Student: The target is the phosphonate C-P lyase system protein PhnG from Eggerthellaceae.

Target sequence: MNRKERTRILVEGSRKVLSRMACEAEQLYAVAMVREPTEELVMLKVREGAQCSLFYLGEALMTSCAVRIGGAHGYGMVLGEDRKKARDLAIVDAVYAVGGNEILLLAWEEMLEEERQRLAEAEQKRAEALLRTQVDFSTMEV

Starting minibinder: SDEEIEDYLFKLAQAFHQNLLLPKEFDKDAVKDALEEAGASPDLIDYVLDKVDDDDDDIFDDAMDAVDEYKNQ

Predicted structure:
Amino acid sequence: MNRKERTRILVEGSRKVLSRMACEAEQLYAVAMVREPTEELVMLKVREGAQCSLFYLGEALMTSCAVRIGGAHGYGMVLGEDRKKARDLAIVDAVYAVGGNEILLLAWEEMLEEERQRLAEAEQKRAEALLRTQVDFSTMEV
Amino acid sequence: SDEEIEDYLFKLAQAFHQNLLLPKEFDKDAVKDALEEAGASPDLIDYVLDKVDDDDDDIFDDAMDAVDEYKNQ
Repeated sequence: MNRKERTRILVEGSRKVLSRMACEAEQLYAVAMVREPTEELVMLKVREGAQCSLFYLGEALMTSCAVRIGGAHGYGMVLGEDRKKARDLAIVDAVYAVGGNEILLLAWEEMLEEERQRLAEAEQKRAEALLRTQVDFSTMEV
Repeated sequence: SDEEIEDYLFKLAQAFHQNLLLPKEFDKDAVKDALEEAGASPDLIDYVLDKVDDDDDDIFDDAMDAVDEYKNQ
């Protein structure tokens, strides 16, 4: 899977999956801090493509971290105050960026694929529950 | 400088992660906006935008690579 999907799964998925991957990485690699985990208010912006207008959605508290493994940088950013998660995300990101350890990365791809399926099942269950609620409200409004 | 390049890469990463929070695609406009916010020169921005495409699933990685390539020229 690509970096976008990997990052989404790790951000939305179980803390246990992320923590395990980061712990394994720290046992195998020397991790250097580039930017320590830091909370900051970040302005959320959306550009409307048709008019090229910039819309401000507000500010969000985010925790960000950057690390380096060898010559490769990894970045981790999360909503809210969560320095450990931001750091763990950055570490995993850097391991993928440095590459080279095919056995580790294949094992991680399997873990990520399992987590993707778990997230999809949970989303399906949530959508089914919401649909039942919508049917009930529609019946009441008639 | 190395610090400037790190700031450009960090701002790209920040924009990438913000787009994961929103129902929108990380596209060339997001790349341009992030580099402008970081204070990148118009020449660097044009170089990076020539290396990426809105339909590219790897646009974030390609943008990061383009910044590094520009530095190493």

Tutor: All structures and outcomes here are computed predictions, and none has been confirmed by experiment.

Student: What do Asp7→Glu, Phe16→Trp and Leu21→Gln do in the binder's first helix?

Tutor: Predicted binding is stronger, making this mutant the running best. Glu7 keeps the salt bridge to target Arg35. The larger Trp16 ring retains target Lys4 and Thr7 and also reaches Arg3. Gln21 trades target Met62 for Val11, stays against Leu79, and hydrogen-bonds to the backbone of Met77 and Leu79, which a leucine side chain cannot do. No single replacement can take the credit.

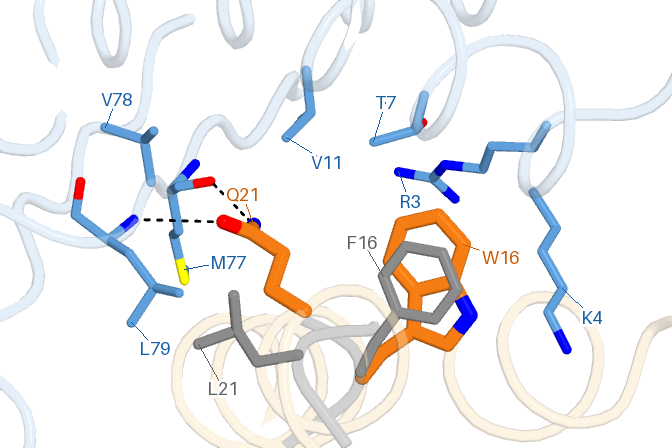
Leu21→Gln and Phe16→Trp near target Arg3, Lys4, Thr7, Val11, Met77 and Leu79, with old side chains gray, new ones orange and target residues blue. In every panel, a dashed line is a polar contact in that particular model; the text goes by what most predictions agree on, which may be fewer bonds.

Student: What about Gln14→Arg, in the same helix?

Tutor: It is a predicted gain and is carried forward. Like the glutamine, Arg14 rests on target Met77, but it also forms a salt bridge with Glu40. That charge pairing probably explains the improvement.

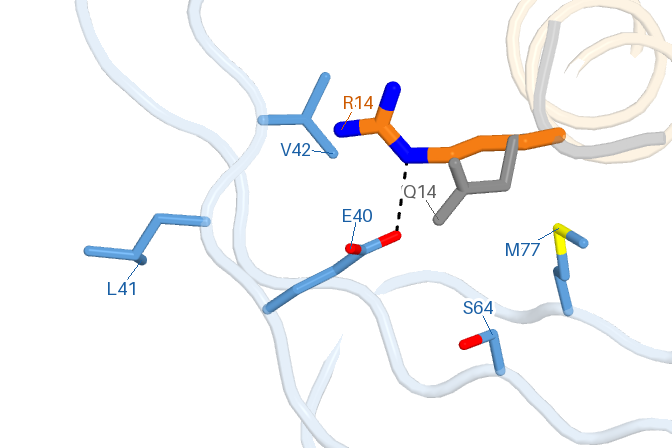
Gln14→Arg beside target Glu40, Val42 and Met77.

Student: And Phe60→Leu, in the fourth helix?

Tutor: The calculation strongly disfavors it, so Phe60 stays. Both side chains lie against target Arg3. An aromatic ring may suit arginine's flat charged group better, but the contacts alone do not explain so large a loss.

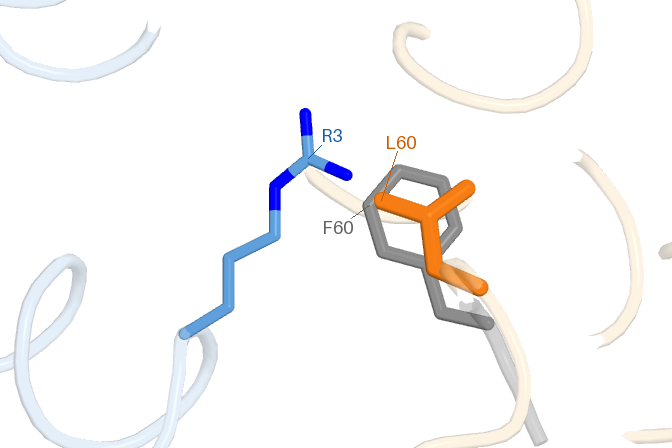
Phe60→Leu next to target Arg3.

Student: How do Glu6→Phe and Gln18→Ile fare in the first helix?

Tutor: They are predicted to destabilize the complex greatly and are set aside. Phe6 gives up a salt bridge to target Arg35, though it still touches Val34 and Arg35 and adds Ala66, His73 and Tyr75. Ile18 keeps target Val42 and adds Met62. The broader packing makes this result hard to explain.

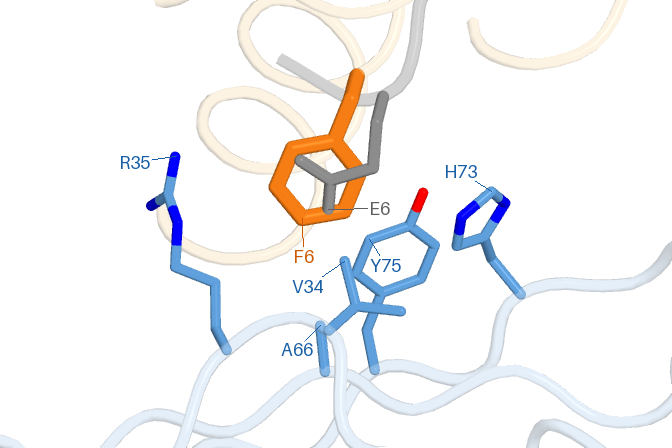
Glu6→Phe among target Val34, Arg35, Ala66, His73 and Tyr75.

Student: Suppose Val31→Ile, in the second helix, accompanies Phe60→Leu?

Tutor: That gives a large predicted loss, and the running best stands. Neither residue at 31 makes a lasting target contact, and Leu60 here loses its hold on target Arg3. Binder His17 also loses its hydrogen bond to the backbone of target Met77.

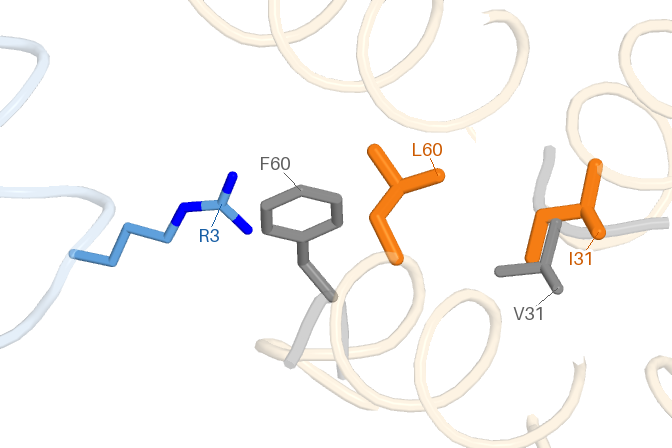
Phe60→Leu and Val31→Ile, with target Arg3 drawn.

Student: What if Glu6→Phe and Gln18→Ile come with Lys24→Arg, in the loop after the first helix?

Tutor: This mutant is favored by the calculation and becomes the running best. Phe6 and Ile18 pack as they did without the third replacement. Where Lys24 only grazed target Met43, Arg24 hydrogen-bonds to the backbone of Lys45. Arg24 alone separates this mutant from the disfavored pair, so it makes the difference here, perhaps by anchoring the loop.

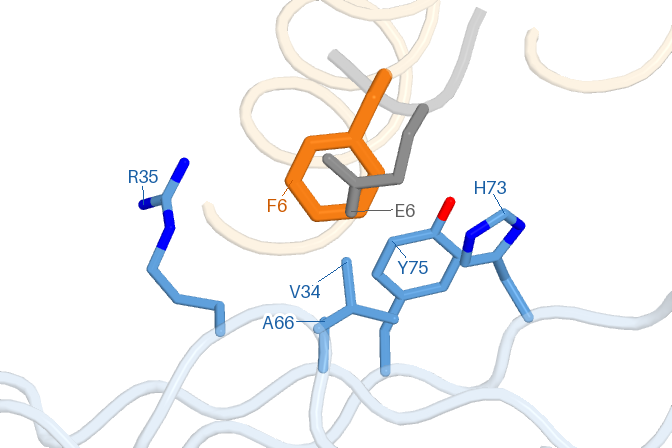
Glu6→Phe with target Val34, Arg35, Ala66, His73 and Tyr75 around it.

Student: What follows from Gln21→Ile with Asp33→Gly, in the second helix?

Tutor: Predicted binding is much weaker, so neither is kept. Ile21 retains only target Leu79, losing Val11, Val78 and the backbone hydrogen bonds. Gly33 cannot make the aspartate's salt bridge to target Arg47, and glycine tends to loosen helices. Either replacement could be responsible.

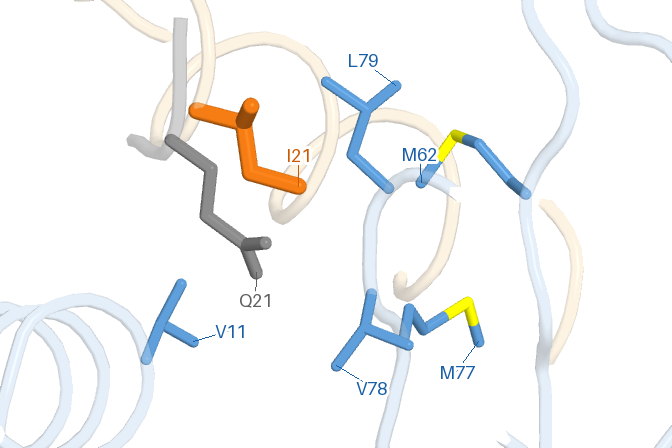
Gln21→Ile near target Val11, Met77, Val78 and Leu79.

Student: And Trp16→Ser alone?

Tutor: It is predicted to be highly deleterious, and Trp16 remains. The ring covered target Arg3, Lys4 and Thr7, whereas serine makes no stable contact. This helical patch of the target seems to need a broad side chain.

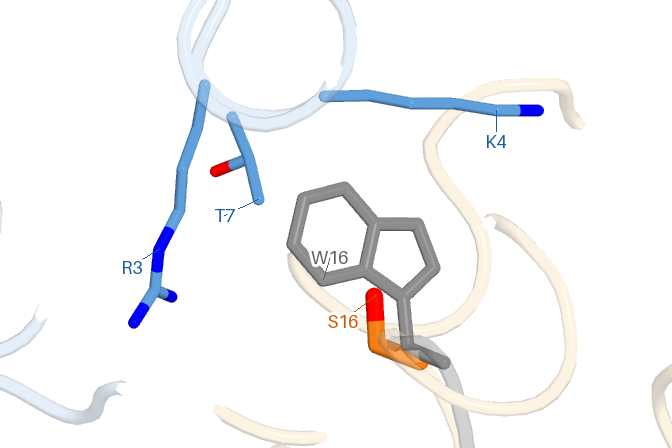
Trp16→Ser facing target Arg3, Lys4 and Thr7.

Student: What about Leu9→Phe, Ile18→Arg and Leu20→Ile, all in the first helix?

Tutor: The predicted loss is large, and all are dropped. Previously Leu9 brushed target Tyr75, Ile18 lay on Val42 and Met62, and Leu20 on Lys4 and Thr7. The mutant cannot be placed reliably on the target, so its contacts are unknown. A charge on the greasy Val42 and Met62 patch might be costly, but that is a guess.

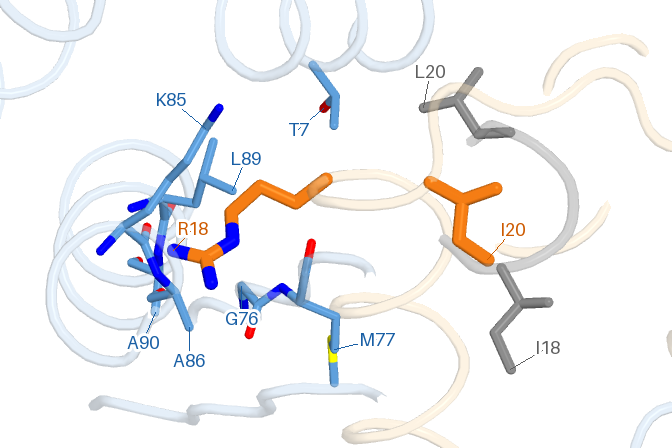
Ile18→Arg and Leu20→Ile, overlaid on the earlier design's pose, with target Thr7, Met77, Lys85 and Leu89 among the residues drawn.

Student: How does Phe6→Asp with Gln21→Phe compare?

Tutor: The calculation disfavors it, leaving the running best unchanged. Asp6 only skims target Val34, Arg35 and His73, where the ring fitted closely. Phe21 sits against target Met62, Val78 and Leu79 but cannot hydrogen-bond to the backbone. Both changes plausibly contribute.

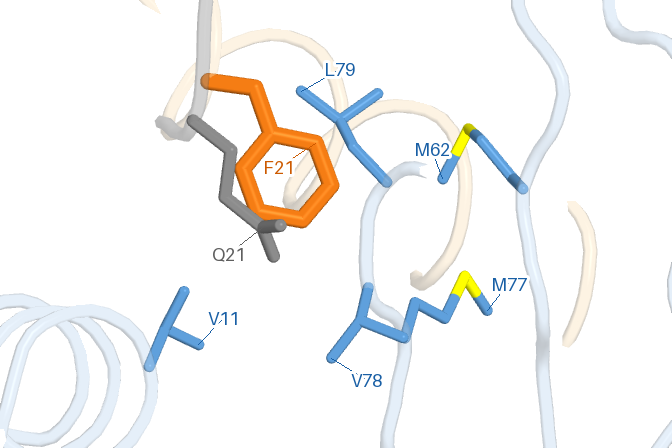
Gln21→Phe beside target Val11, Met62, Met77, Val78 and Leu79.

Student: And Phe6→Met?

Tutor: Predicted binding is far weaker, so Phe6 stays. Methionine keeps target His73 and Tyr75 but loses Val34, Arg35 and Ala66. A flexible chain apparently spans these strands less well than a flat ring.

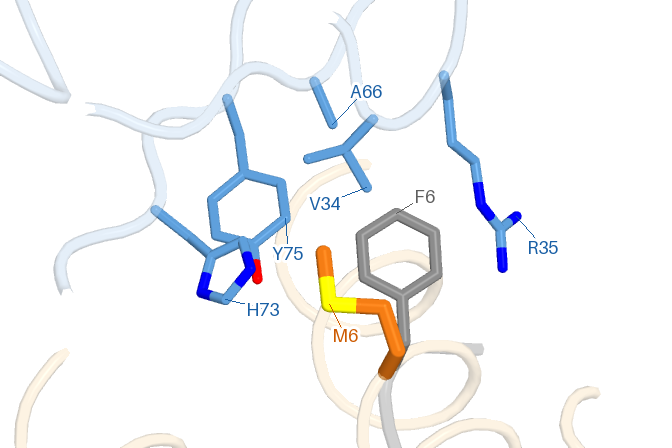
Phe6→Met among target Val34, Arg35, Ala66, His73 and Tyr75.

Student: What do Leu20→Gln and Phe60→Tyr do?

Tutor: They are predicted to destabilize the complex and are not retained. Leu20 packed against target Lys4 and Thr7, while the polar Gln20 hardly reaches Lys4. Tyr60 still meets target Arg3. That points toward position 20, though the pair is not separated.

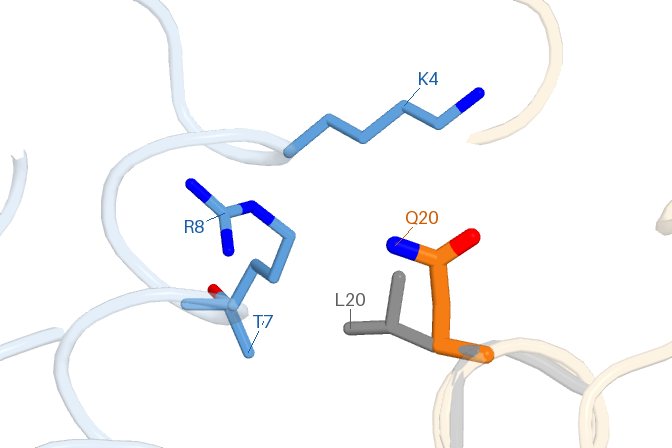
Leu20→Gln near target Lys4, Thr7 and Arg8.

Student: What about Asp58→Ala, in the loop before the fourth helix, with Phe60→Leu?

Tutor: The pair is predicted to be beneficial and becomes the running best. Asp58 scarcely met target Asn2, Ala58 has no persistent contact, and Leu60 lies against Arg3 as the phenylalanine did. These contacts do not explain the gain. Leu60 was disfavored earlier, but positions 6, 18 and 24 have changed since, so Ala58 cannot be credited alone.

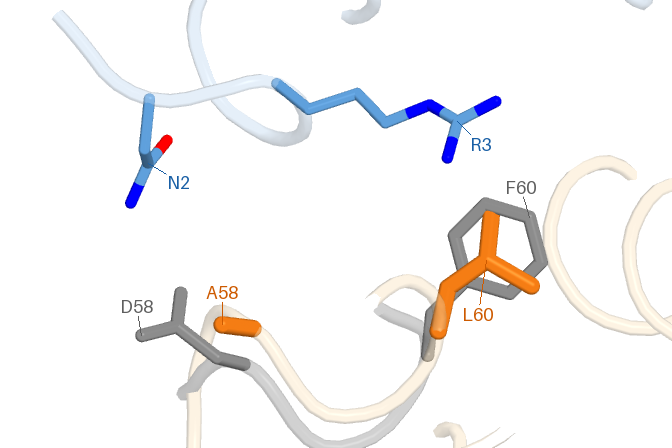
Phe60→Leu and Asp58→Ala beside target Asn2 and Arg3.

Student: And Leu9→Lys with Arg14→Val?

Tutor: They are predicted to be roughly neutral, and the running best holds. Lys9, like the leucine, only grazes target Tyr75. Val14 loses the salt bridge to target Glu40 but keeps Val42 and Met77. That bridge may be dispensable in this background, unless Lys9 compensates.

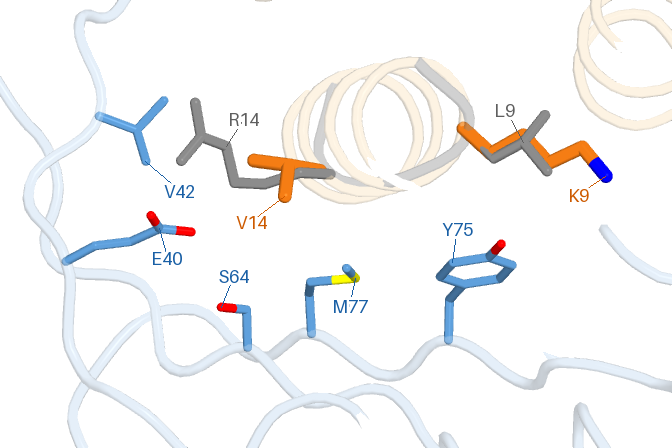
Arg14→Val and Leu9→Lys near target Glu40, Val42, Tyr75 and Met77.

Student: How do Phe6→Glu, His17→Tyr and Gln21→Leu fare?

Tutor: Together they give a predicted loss and are discarded. Glu6 regains the salt bridge to target Arg35 but loses Ala66, His73 and Tyr75. Tyr17 adds packing with target Thr7, Tyr75 and Gly76, and its backbone hydrogen bond partner shifts from Met77 to Tyr75. Leu21 loses target Val11 and the backbone hydrogen bonds. The losses may outweigh the tyrosine's added surface.

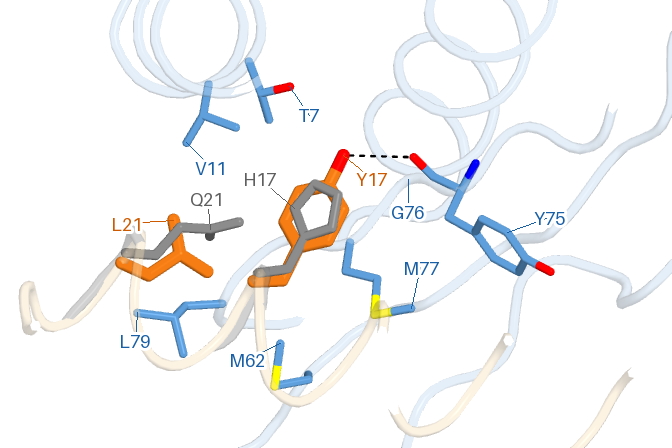
His17→Tyr and Gln21→Leu near target Thr7, Val11, Tyr75, Met77 and Leu79.

Student: What about Phe10→Met, in the first helix?

Tutor: It is strongly disfavored by the calculation, so Phe10 is kept. Methionine still touches target Arg35, Tyr75 and Met77 but misses Ser64 and Ala66. The ring probably fills the space above those small residues better.

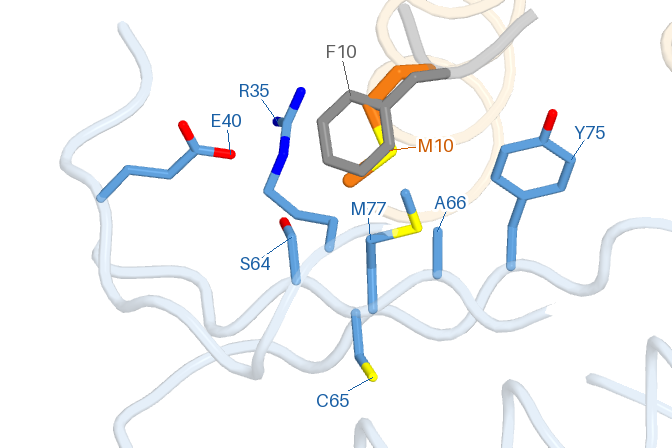
Phe10→Met among target Arg35, Ser64, Ala66, Tyr75 and Met77.

Student: Which design comes out best overall?

Tutor: The one completed by Asp58→Ala and Phe60→Leu, which also carries Phe6, Glu7, Arg14, Trp16, Ile18, Gln21 and Arg24. Its predicted binding is much stronger than the starting design's, and its interface is modelled with confidence.

Final sequence: SDEEIFEYLFKLARAWHINLQLPREFDKDAVKDALEEAGASPDLIDYVLDKVDDDDDAILDDAMDAVDEYKNQ

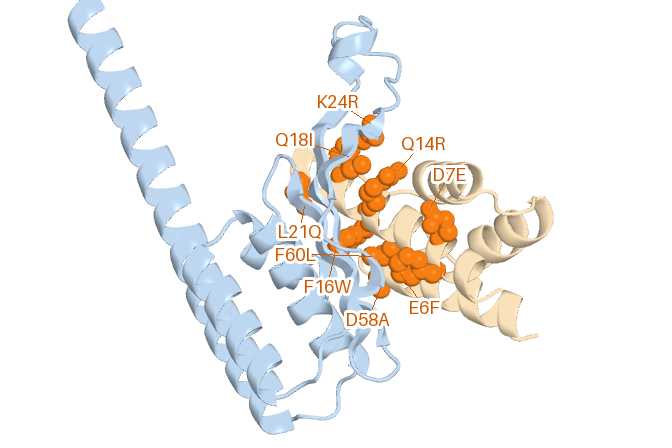
The whole final complex, with the target pale blue, the binder pale orange and side chains that differ from the start as orange spheres.

Student: What does this target want from a binder?

Tutor: The predictions favor a first helix that carries most of the interface, with aromatic rings at binder positions 6 and 10 over the target's strands around Arg35, Ala66 and Tyr75, and at 16 against Arg3, Lys4 and Thr7. Single replacements support those three. With less certainty, they favor nonpolar Ile18 and Leu20, and His17 and Gln21 hydrogen-bonding to the target backbone around Met77 and Leu79. Arg24 helps alongside Phe6 and Ile18, apparently by reaching the backbone of target Lys45.

Binder Glu7, Asp33, Asp57 and Asp61 pair with target Arg35, Arg47, Lys4 and Arg3 respectively. Binder Arg14 pairs with target Glu40 but may be replaceable, and the value of Leu60 depends on context. The predictions argue against methionine at 6 or 10 and serine at 16, and every mutant that swaps Gln21 for a nonpolar residue is disfavored, though always alongside other changes.